Editing a nanobody against a Nostocaceae pentapeptide repeat protein

The starting design is a 126-residue nanobody that sits along the C-terminal loops of its target, a pentapeptide repeat-containing protein from Nostocaceae. All structures and binding effects here come from computation, and none from measurement.

Target: MSQHLSSKELGELFFEIDSQPSLKLSELAKTAGLSLAEDYIGADLSDEDLSEDNLSNANFTGANLSNAKLHKTNLSGAILNNADLRNANLSDSNLSDTDLSNANLSGANLFHANLNNSNLKNANLRLR

Starting nanobody: EVQLVESGGGLVQPGGSLRLSCAASGRTSSIDVMAWFRQAPGQEREFVAGIIIEYETKLYADSVRGRFTNSRDNSKNTLYLQMNSLRAEDTAVYYCAALVDLDGGDPHDPDDYDYWGQGTLVTVSS

Co-folded model of the target and the binder:
Amino acid sequence: MSQHLSSKELGELFFEIDSQPSLKLSELAKTAGLSLAEDYIGADLSDEDLSEDNLSNANFTGANLSNAKLHKTNLSGAILNNADLRNANLSDSNLSDTDLSNANLSGANLFHANLNNSNLKNANLRLR
Amino acid sequence: EVQLVESGGGLVQPGGSLRLSCAASGRTSSIDVMAWFRQAPGQEREFVAGIIIEYETKLYADSVRGRFTNSRDNSKNTLYLQMNSLRAEDTAVYYCAALVDLDGGDPHDPDDYDYWGQGTLVTVSS
Repeated sequence: MSQHLSSKELGELFFEIDSQPSLKLSELAKTAGLSLAEDYIGADLSDEDLSEDNLSNANFTGANLSNAKLHKTNLSGAILNNADLRNANLSDSNLSDTDLSNANLSGANLFHANLNNSNLKNANLRLR
Repeated sequence: EVQLVESGGGLVQPGGSLRLSCAASGRTSSIDVMAWFRQAPGQEREFVAGIIIEYETKLYADSVRGRFTNSRDNSKNTLYLQMNSLRAEDTAVYYCAALVDLDGGDPHDPDDYDYWGQGTLVTVSS
């Protein structure tokens, strides 16, 4: 089972998402036979609009989510260890029960995010 | 130099309510997180609720979610904990804590907090 999608495979997914405003990564991944738990480790999702999607329990270990739009996204239980979330918009997102250890959240917008039971040890959360 | 003073503890029957207050004074403009922890006899200090002030992000332990509500008075440096539907297992000394620089820290980890109040006792007894 593949642990990683290639940059080309991801580009094709996000081209399709960008062309259909209501299409979500969770729906497209399901249609393509991909697993949110396994197939997005290390993925380049920078600048992507993932707002209002259900990405619970997704494995984004080491993923690049810099500048991603994650407004109102359900990420509960997601693994975001070592993920790059610089300048991501995580406002009103559900980050409960996530592993955000060693993630880079500098410049991220966490306004009203749910961080209950999250692991933020060694995360970069420069607020000043 | 931040000082934290808790108030509002007391004796209450199961199912009852209490409201705790934590007044912060001193150099409070540099505080990133204010939180409540509790410690029952023979147990380690555990996270109860908190707020990341810049983003107004509210945090709750699973054991209190839905029963406790934290809030902050924007005109004061005061953190409140409204505790409803109290149970015997909520009996503990409740501590207010402040974390100055969240960068690299975990708001759920008591070891990352810089300032602590003296605590207020909450006893839930039938």

Numbering runs sequentially along each chain, without an antibody scheme. The binder's CDR1 meets the target's last residues, L127 and R128. CDR2 lies against target L110, F111 and L115, while CDR3 follows the target from L115 to L127, forming several hydrogen bonds to its backbone. Each design below edits the current lead, initially this nanobody, and is compared with it.

1. D32->E lengthens a CDR1 acid that rests against target L127 and pairs with R128, while D112->T removes a CDR3 salt bridge to target K121. The pair appears detrimental to predicted binding. No reliable pose emerges, so I can only infer that disturbing both ion pairs is costly.

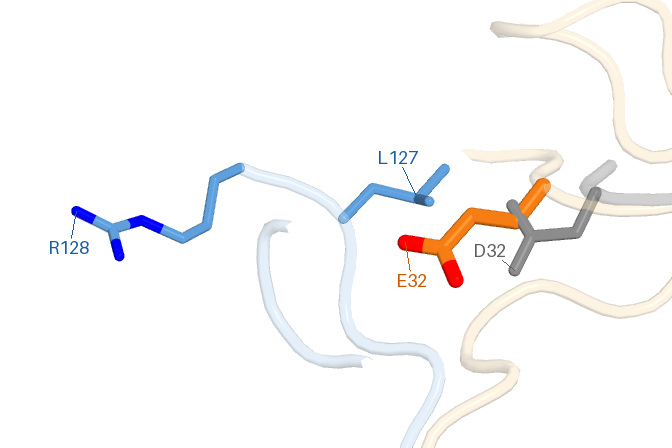
D32->E beside target L127 and R128, with the old side chain gray, the new one orange and target residues blue. Here and below, any dashes link polar atoms that lie close in one sampled model; the text goes by what most predictions agree on, which may be fewer bonds.

2. G104->T and D106->S alter CDR3, where the glycine makes backbone hydrogen bonds with target N122 and A123, and the aspartate bonds to the target's L120 backbone and leans on K121. If these edits are made, binding is likely to be far poorer. The complex cannot be modelled with confidence. A branched threonine may not suit a backbone held so close to the target, though the serine could also contribute.

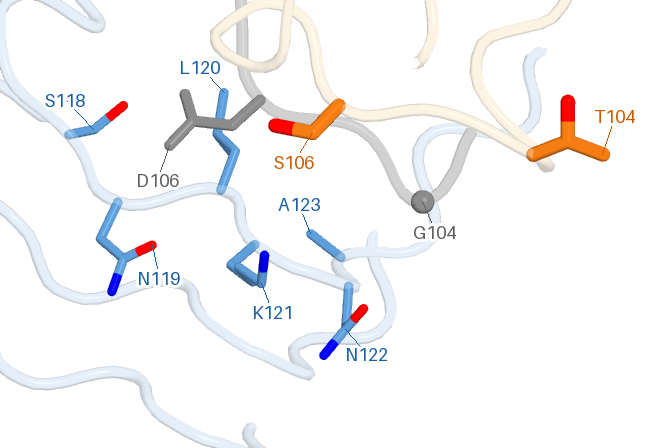
G104->T and D106->S with target S118 through A123.

3. I31->W enlarges a CDR1 residue whose backbone bonds to target R128, and L102->D replaces a CDR3 leucine nestled against target L125 and L127. For this variant, the predicted strength of binding shrinks sharply. Its placement is uncertain, but a carboxylate between two leucines is a plausible penalty, as is the tryptophan's bulk.

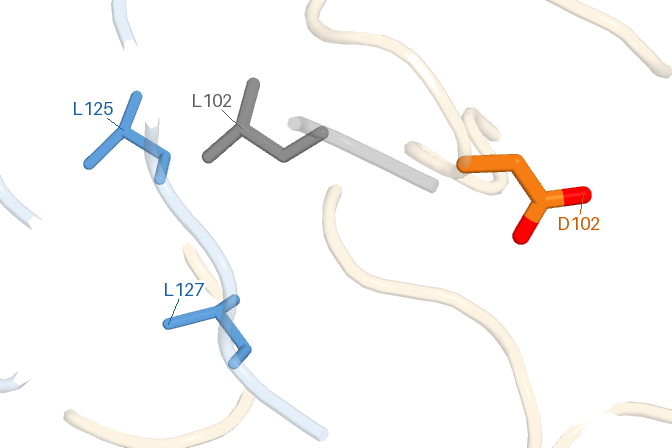
L102->D near target L125 and L127, with the variant laid onto the earlier design's pose.

4. S29->T changes a CDR1 serine that grazes target R128, and D32->L removes that arginine's salt-bridge partner. The double mutation compromises predicted affinity, leaving no dependable pose. Leucine might suit neighbouring target L127, but it cannot balance the arginine's charge.

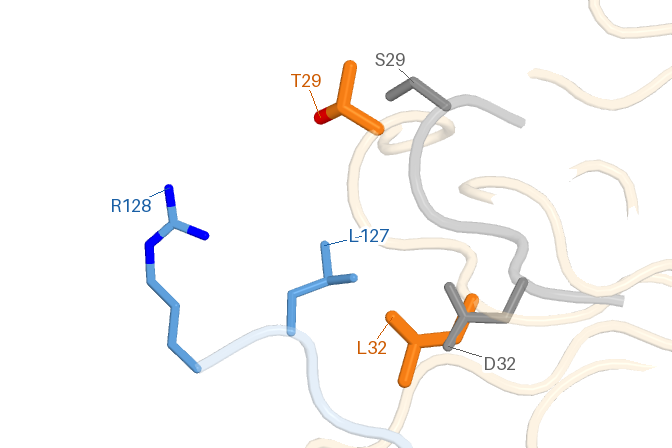
S29->T and D32->L with target L127 and R128.

5. Y55->R replaces a CDR2 tyrosine that lies against target L110, F111 and L127 and bonds to the backbone of A108 and H112. With it comes G105->T, at a CDR3 glycine skimming target L120 and K121. When introduced into this binder, the edits have essentially no effect on predicted binding, although the pose shifts. R55 bonds to the backbone of target A108, L125 and R126, and T105 makes a backbone bond with target N122. Binder I31 and D32 release target R128, while D32 and D101 pair with target R126. Gains and losses seem to cancel, and the lead stays.

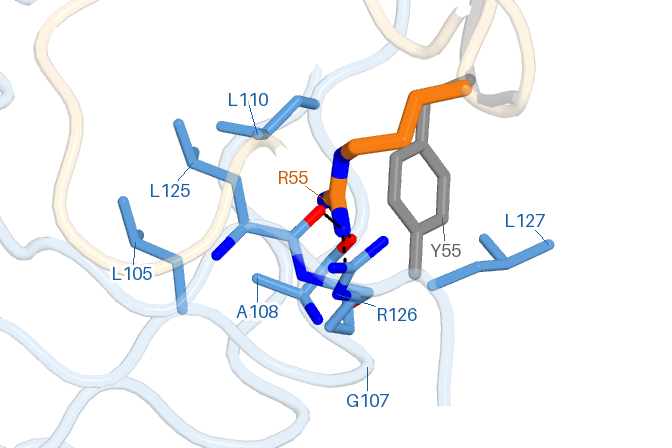
Y55->R with target A108, L110 and L125 through L127, the old binder laid onto the new pose.

6. G105->Y, H108->L and D112->E all fall in CDR3. The glycine only brushes the target, the histidine bonds to the backbone of target L115, N117 and S118, and the aspartate pairs with target K121. Modelled binding after these edits is much weaker, with no trustworthy pose. Leucine cannot make histidine's side-chain hydrogen bonds, which is one likely cost among the three changes.

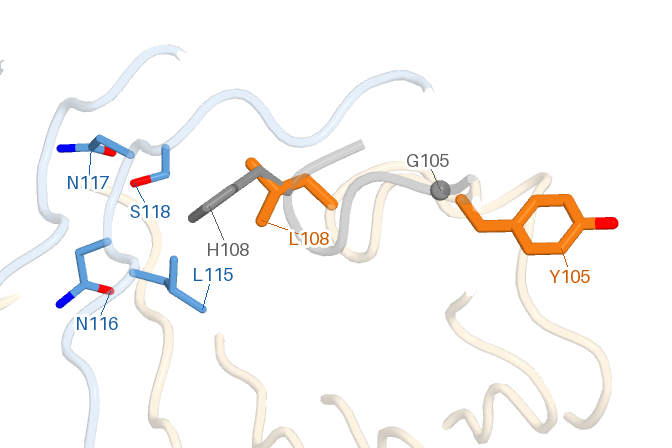
H108->L and G105->Y, shown with target L115 through S118.

7. D103->Q replaces an aspartate that bonds to the target's L125 backbone and lies against R126. H108->L again removes the histidine beside target N117 and S118. Together they appear severely detrimental to predicted binding. The pose is unresolved, and although the shared leucine is suspect, losing an acid near an arginine could matter too.

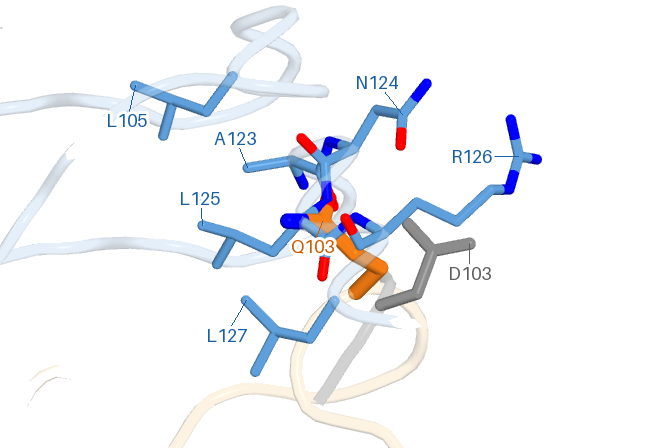
D103->Q with target A123 through L127, the variant laid onto the earlier design's pose.

8. K58->Q in CDR2 and G105->S in CDR3 change residues that only graze the target, at N116 and at L120 and K121 respectively. With both made, binding is likely to be comparable. The new side chains remain peripheral, which probably explains the tolerance, even though binder I31 and D106 each lose a hydrogen bond. Neither edit is kept.

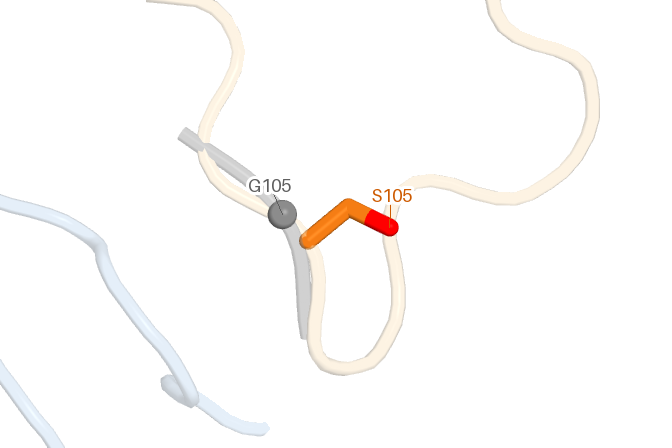
G105->S, with no target residue close enough to be drawn.

9. E56->S shortens a CDR2 glutamate resting on target F111, and G104->E adds a side chain where the binder's backbone meets target N122 and A123. For this variant, computed binding strength falls steeply, and no convincing pose is found. Crowding at binder position 104 is again plausible, as is reduced cover for the target's aromatic ring.

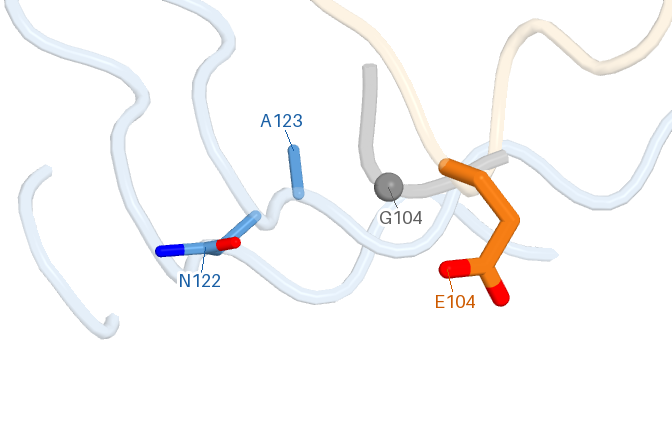
G104->E near target N122 and A123, with the variant laid onto the earlier design's pose.

10. G104->T revisits that same backbone contact, now with D106->N neutralizing the acid beside target L120 and K121. The combination badly compromises predicted affinity. It too lacks a reliable pose. The threonine has now fared poorly with two different partners, which points toward it without isolating it.

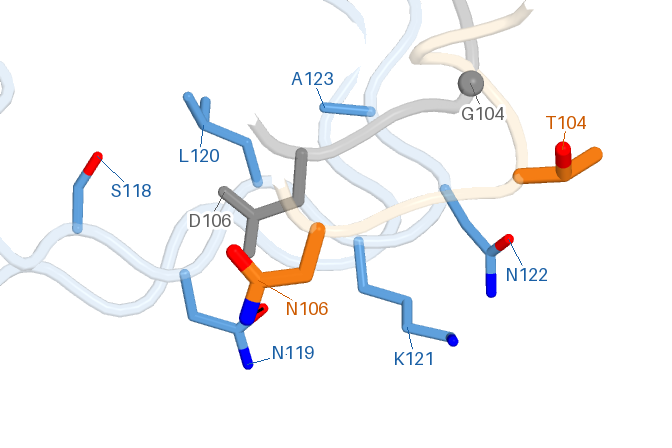
G104->T and D106->N with target S118 through A123.

11. Y55->F and T57->A strip two hydroxyls from CDR2. The tyrosine bonds to the target's A108 backbone amid L110, F111 and L127, while the threonine bonds to the target's L110 backbone and touches L115. In this binder, they greatly improve predicted binding, and the design becomes the current lead. F55 keeps the ring's packing and the backbone bond with target H112, and adds contact with target N109. A57 makes only glancing contact, and binder D106 loses its bond to target L120. Perhaps this leucine-rich patch prefers nonpolar groups to hydroxyls that must shed water, but the credit belongs to the pair.

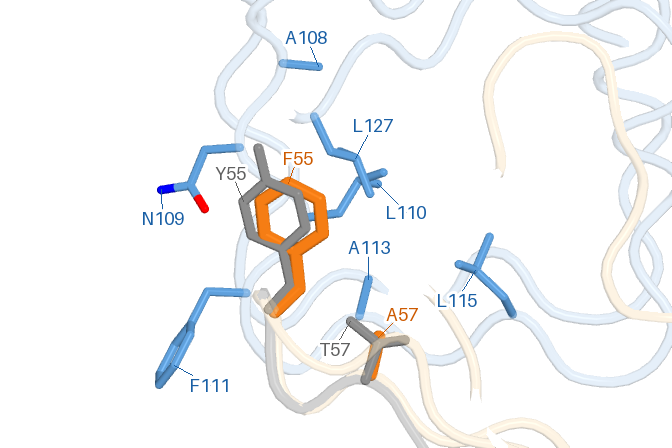
Y55->F and T57->A with target A108 through F111, A113, L115 and L127.

12. F55->W enlarges the ring on that patch, L59->N makes a contact with target L115 polar, and H108->T shortens the residue bonded to target N117 and S118. Predicted binding after these edits is weaker. W55 loses target N109, N59 gains a bond to the target's N117 backbone, and T108 has no lasting contact. Binder G104 also lets go of target N122, suggesting a loosened CDR3.

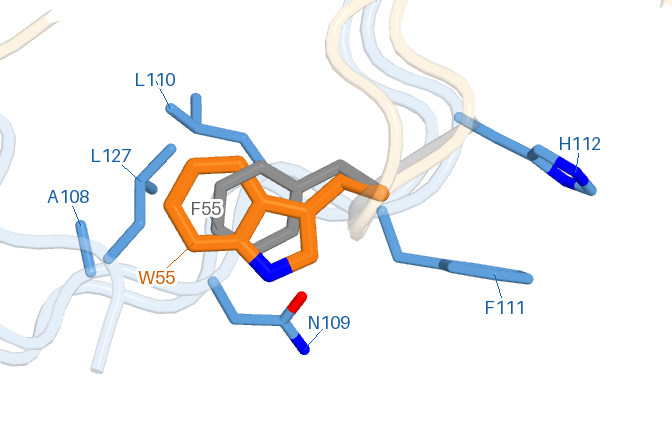
F55->W with target A108 through H112 and L127.

13. I31->Y changes the CDR1 residue whose backbone bonds to target R128, and H108->T again replaces the histidine at target N117 and S118. These edits appear detrimental to binding in the model. Neither new residue holds the target steadily, and the bond from binder G104 to target N122 disappears again. Threonine is probably too short to stand in for histidine.

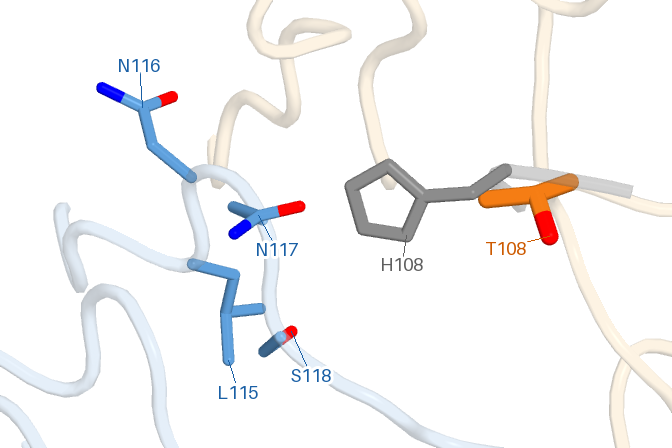
H108->T with target L115 through S118.

14. S30->D and G105->N alter residues that skim target R128 and L120, respectively, while D106->N changes one lying against target L120 and K121. If all three are made, binding is likely to be better, and they enter the current lead. D30 takes over a backbone bond to target R128 from binder S29, N106 bonds to target N119, and N105 stays peripheral. Binder F55 also reaches target L125. The new polar contacts may explain the gain, and N106 is evidently acceptable here with G104 intact.

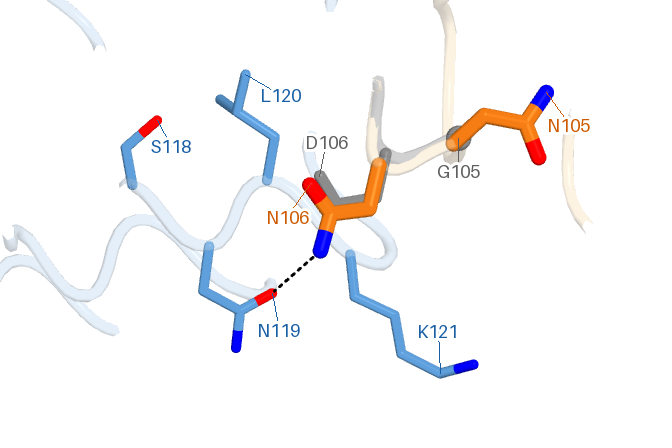
D106->N and G105->N with target S118 through K121.

15. S29->D adds an acid to CDR1 where serine grazes target R128, and E54->A removes one from CDR2 at the edge of target L127. For this variant, the predicted strength of binding grows, making it the current lead. D29 has no persistent contact, A54 remains marginal, and binder F55 loses target L125, so the contacts do not explain the gain.

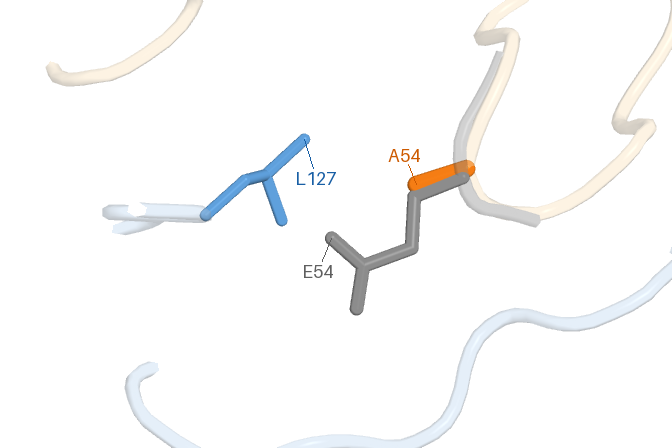
E54->A beside target L127.

16. A57->N enlarges a residue lightly touching target L110, H112 and A113, and H108->Y replaces the histidine bonded to target N117 and S118. The double mutation heavily compromises computed affinity. Both newcomers bond to target backbone, N57 at L110 and A113, and Y108 at L115 and N117. However, binder G104 and N106 lose their bonds to target N122 and N119, so the larger residues may displace CDR3.

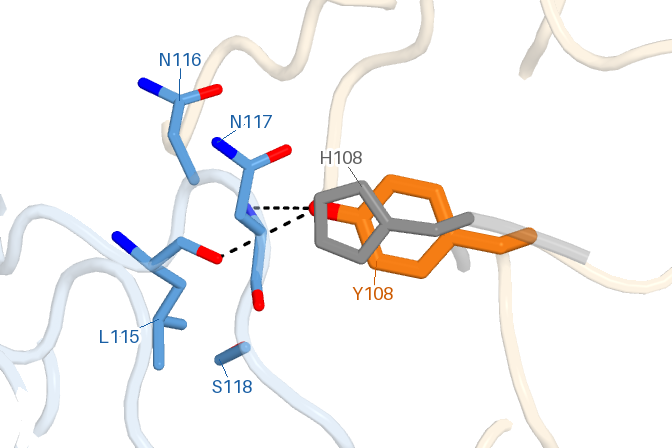
H108->Y with target L115 through S118.

17. F55->N removes the ring from target L110, F111 and L127, D103->N neutralizes the acid by target L125 and R126, and P107->K replaces a proline resting on target L120. Introduced together, they severely impair predicted binding. No credible pose remains, perhaps because two nonpolar contacts turn polar and a lysine arrives near target K121.

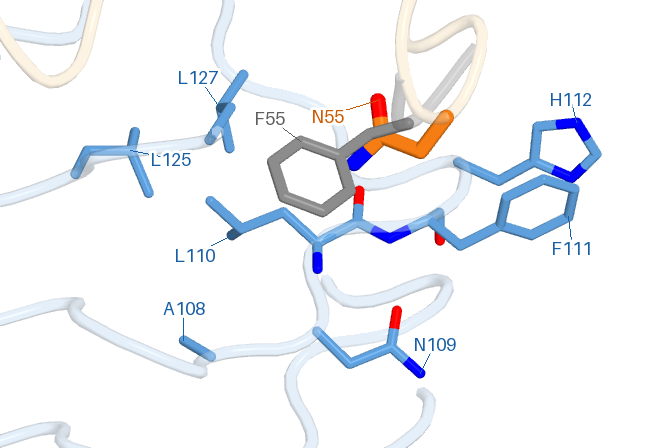
F55->N with target A108 through H112, L125 and L127, the variant laid onto the earlier design's pose.

18. F55->Y restores the hydroxyl beside target L110 and F111, L59->E charges the contact with target L115, and G104->S replaces the glycine bonded to target N122 and A123. Binding after these edits is expected to be much weaker. Y55 regains the target's A108 backbone and E59 bonds to target S118, but S104 keeps only target A123, and binder H108 loses its bond to target N117. The added hydrogen bonds apparently cannot offset a disturbed CDR3.

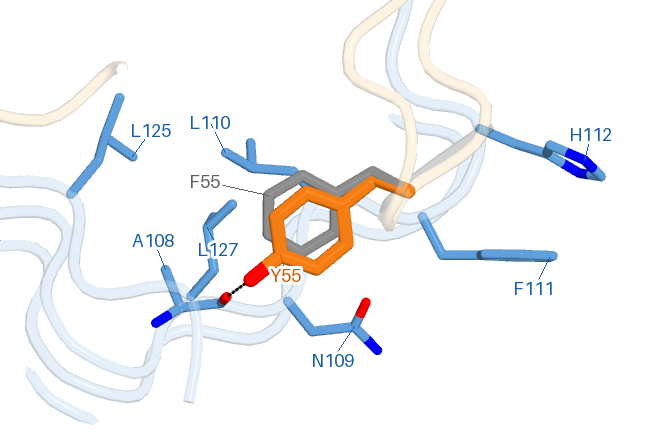
F55->Y with target A108 through H112, L125 and L127.

The best overall is design 15, carrying S29->D, S30->D, E54->A, Y55->F, T57->A, G105->N and D106->N. Its interface is modelled confidently, and it is predicted to bind far better than the start.

Final nanobody: EVQLVESGGGLVQPGGSLRLSCAASGRTDDIDVMAWFRQAPGQEREFVAGIIIAFEAKLYADSVRGRFTNSRDNSKNTLYLQMNSLRAEDTAVYYCAALVDLDGNNPHDPDDYDYWGQGTLVTVSS

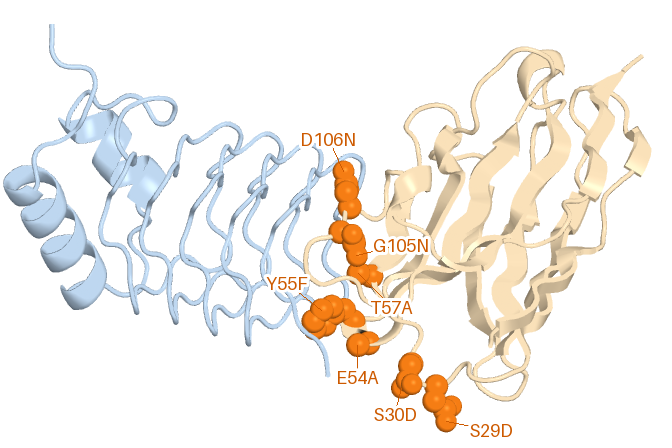
The final complex, with the target pale blue, the binder pale orange and side chains that differ from the start as orange spheres.

Since edits always came in groups, each position's preference is an inference. The predictions favor phenylalanine at binder position 55, against target L110, F111 and L127, together with a small alanine at 57. They favor keeping nonpolar binder residues L59, L102 and P107 on target L115, L125 and L120. The target's basic residues are best met by acids, with binder D30 and D32 pairing with R128, D103 lying beside R126, and D112 pairing with K121.

In CDR3, the predictions favor glycine at 104 against the target's N122 and A123 backbone, histidine at 108 bonding to target N117 and S118, and asparagine at 106 reaching target N119. Binder position 105 accepts modest polar side chains. Avoid replacing binder G104 or H108, since every design that does so fares worse, and avoid charging the leucine contacts or adding hydrogen bonds at the expense of CDR3's fit.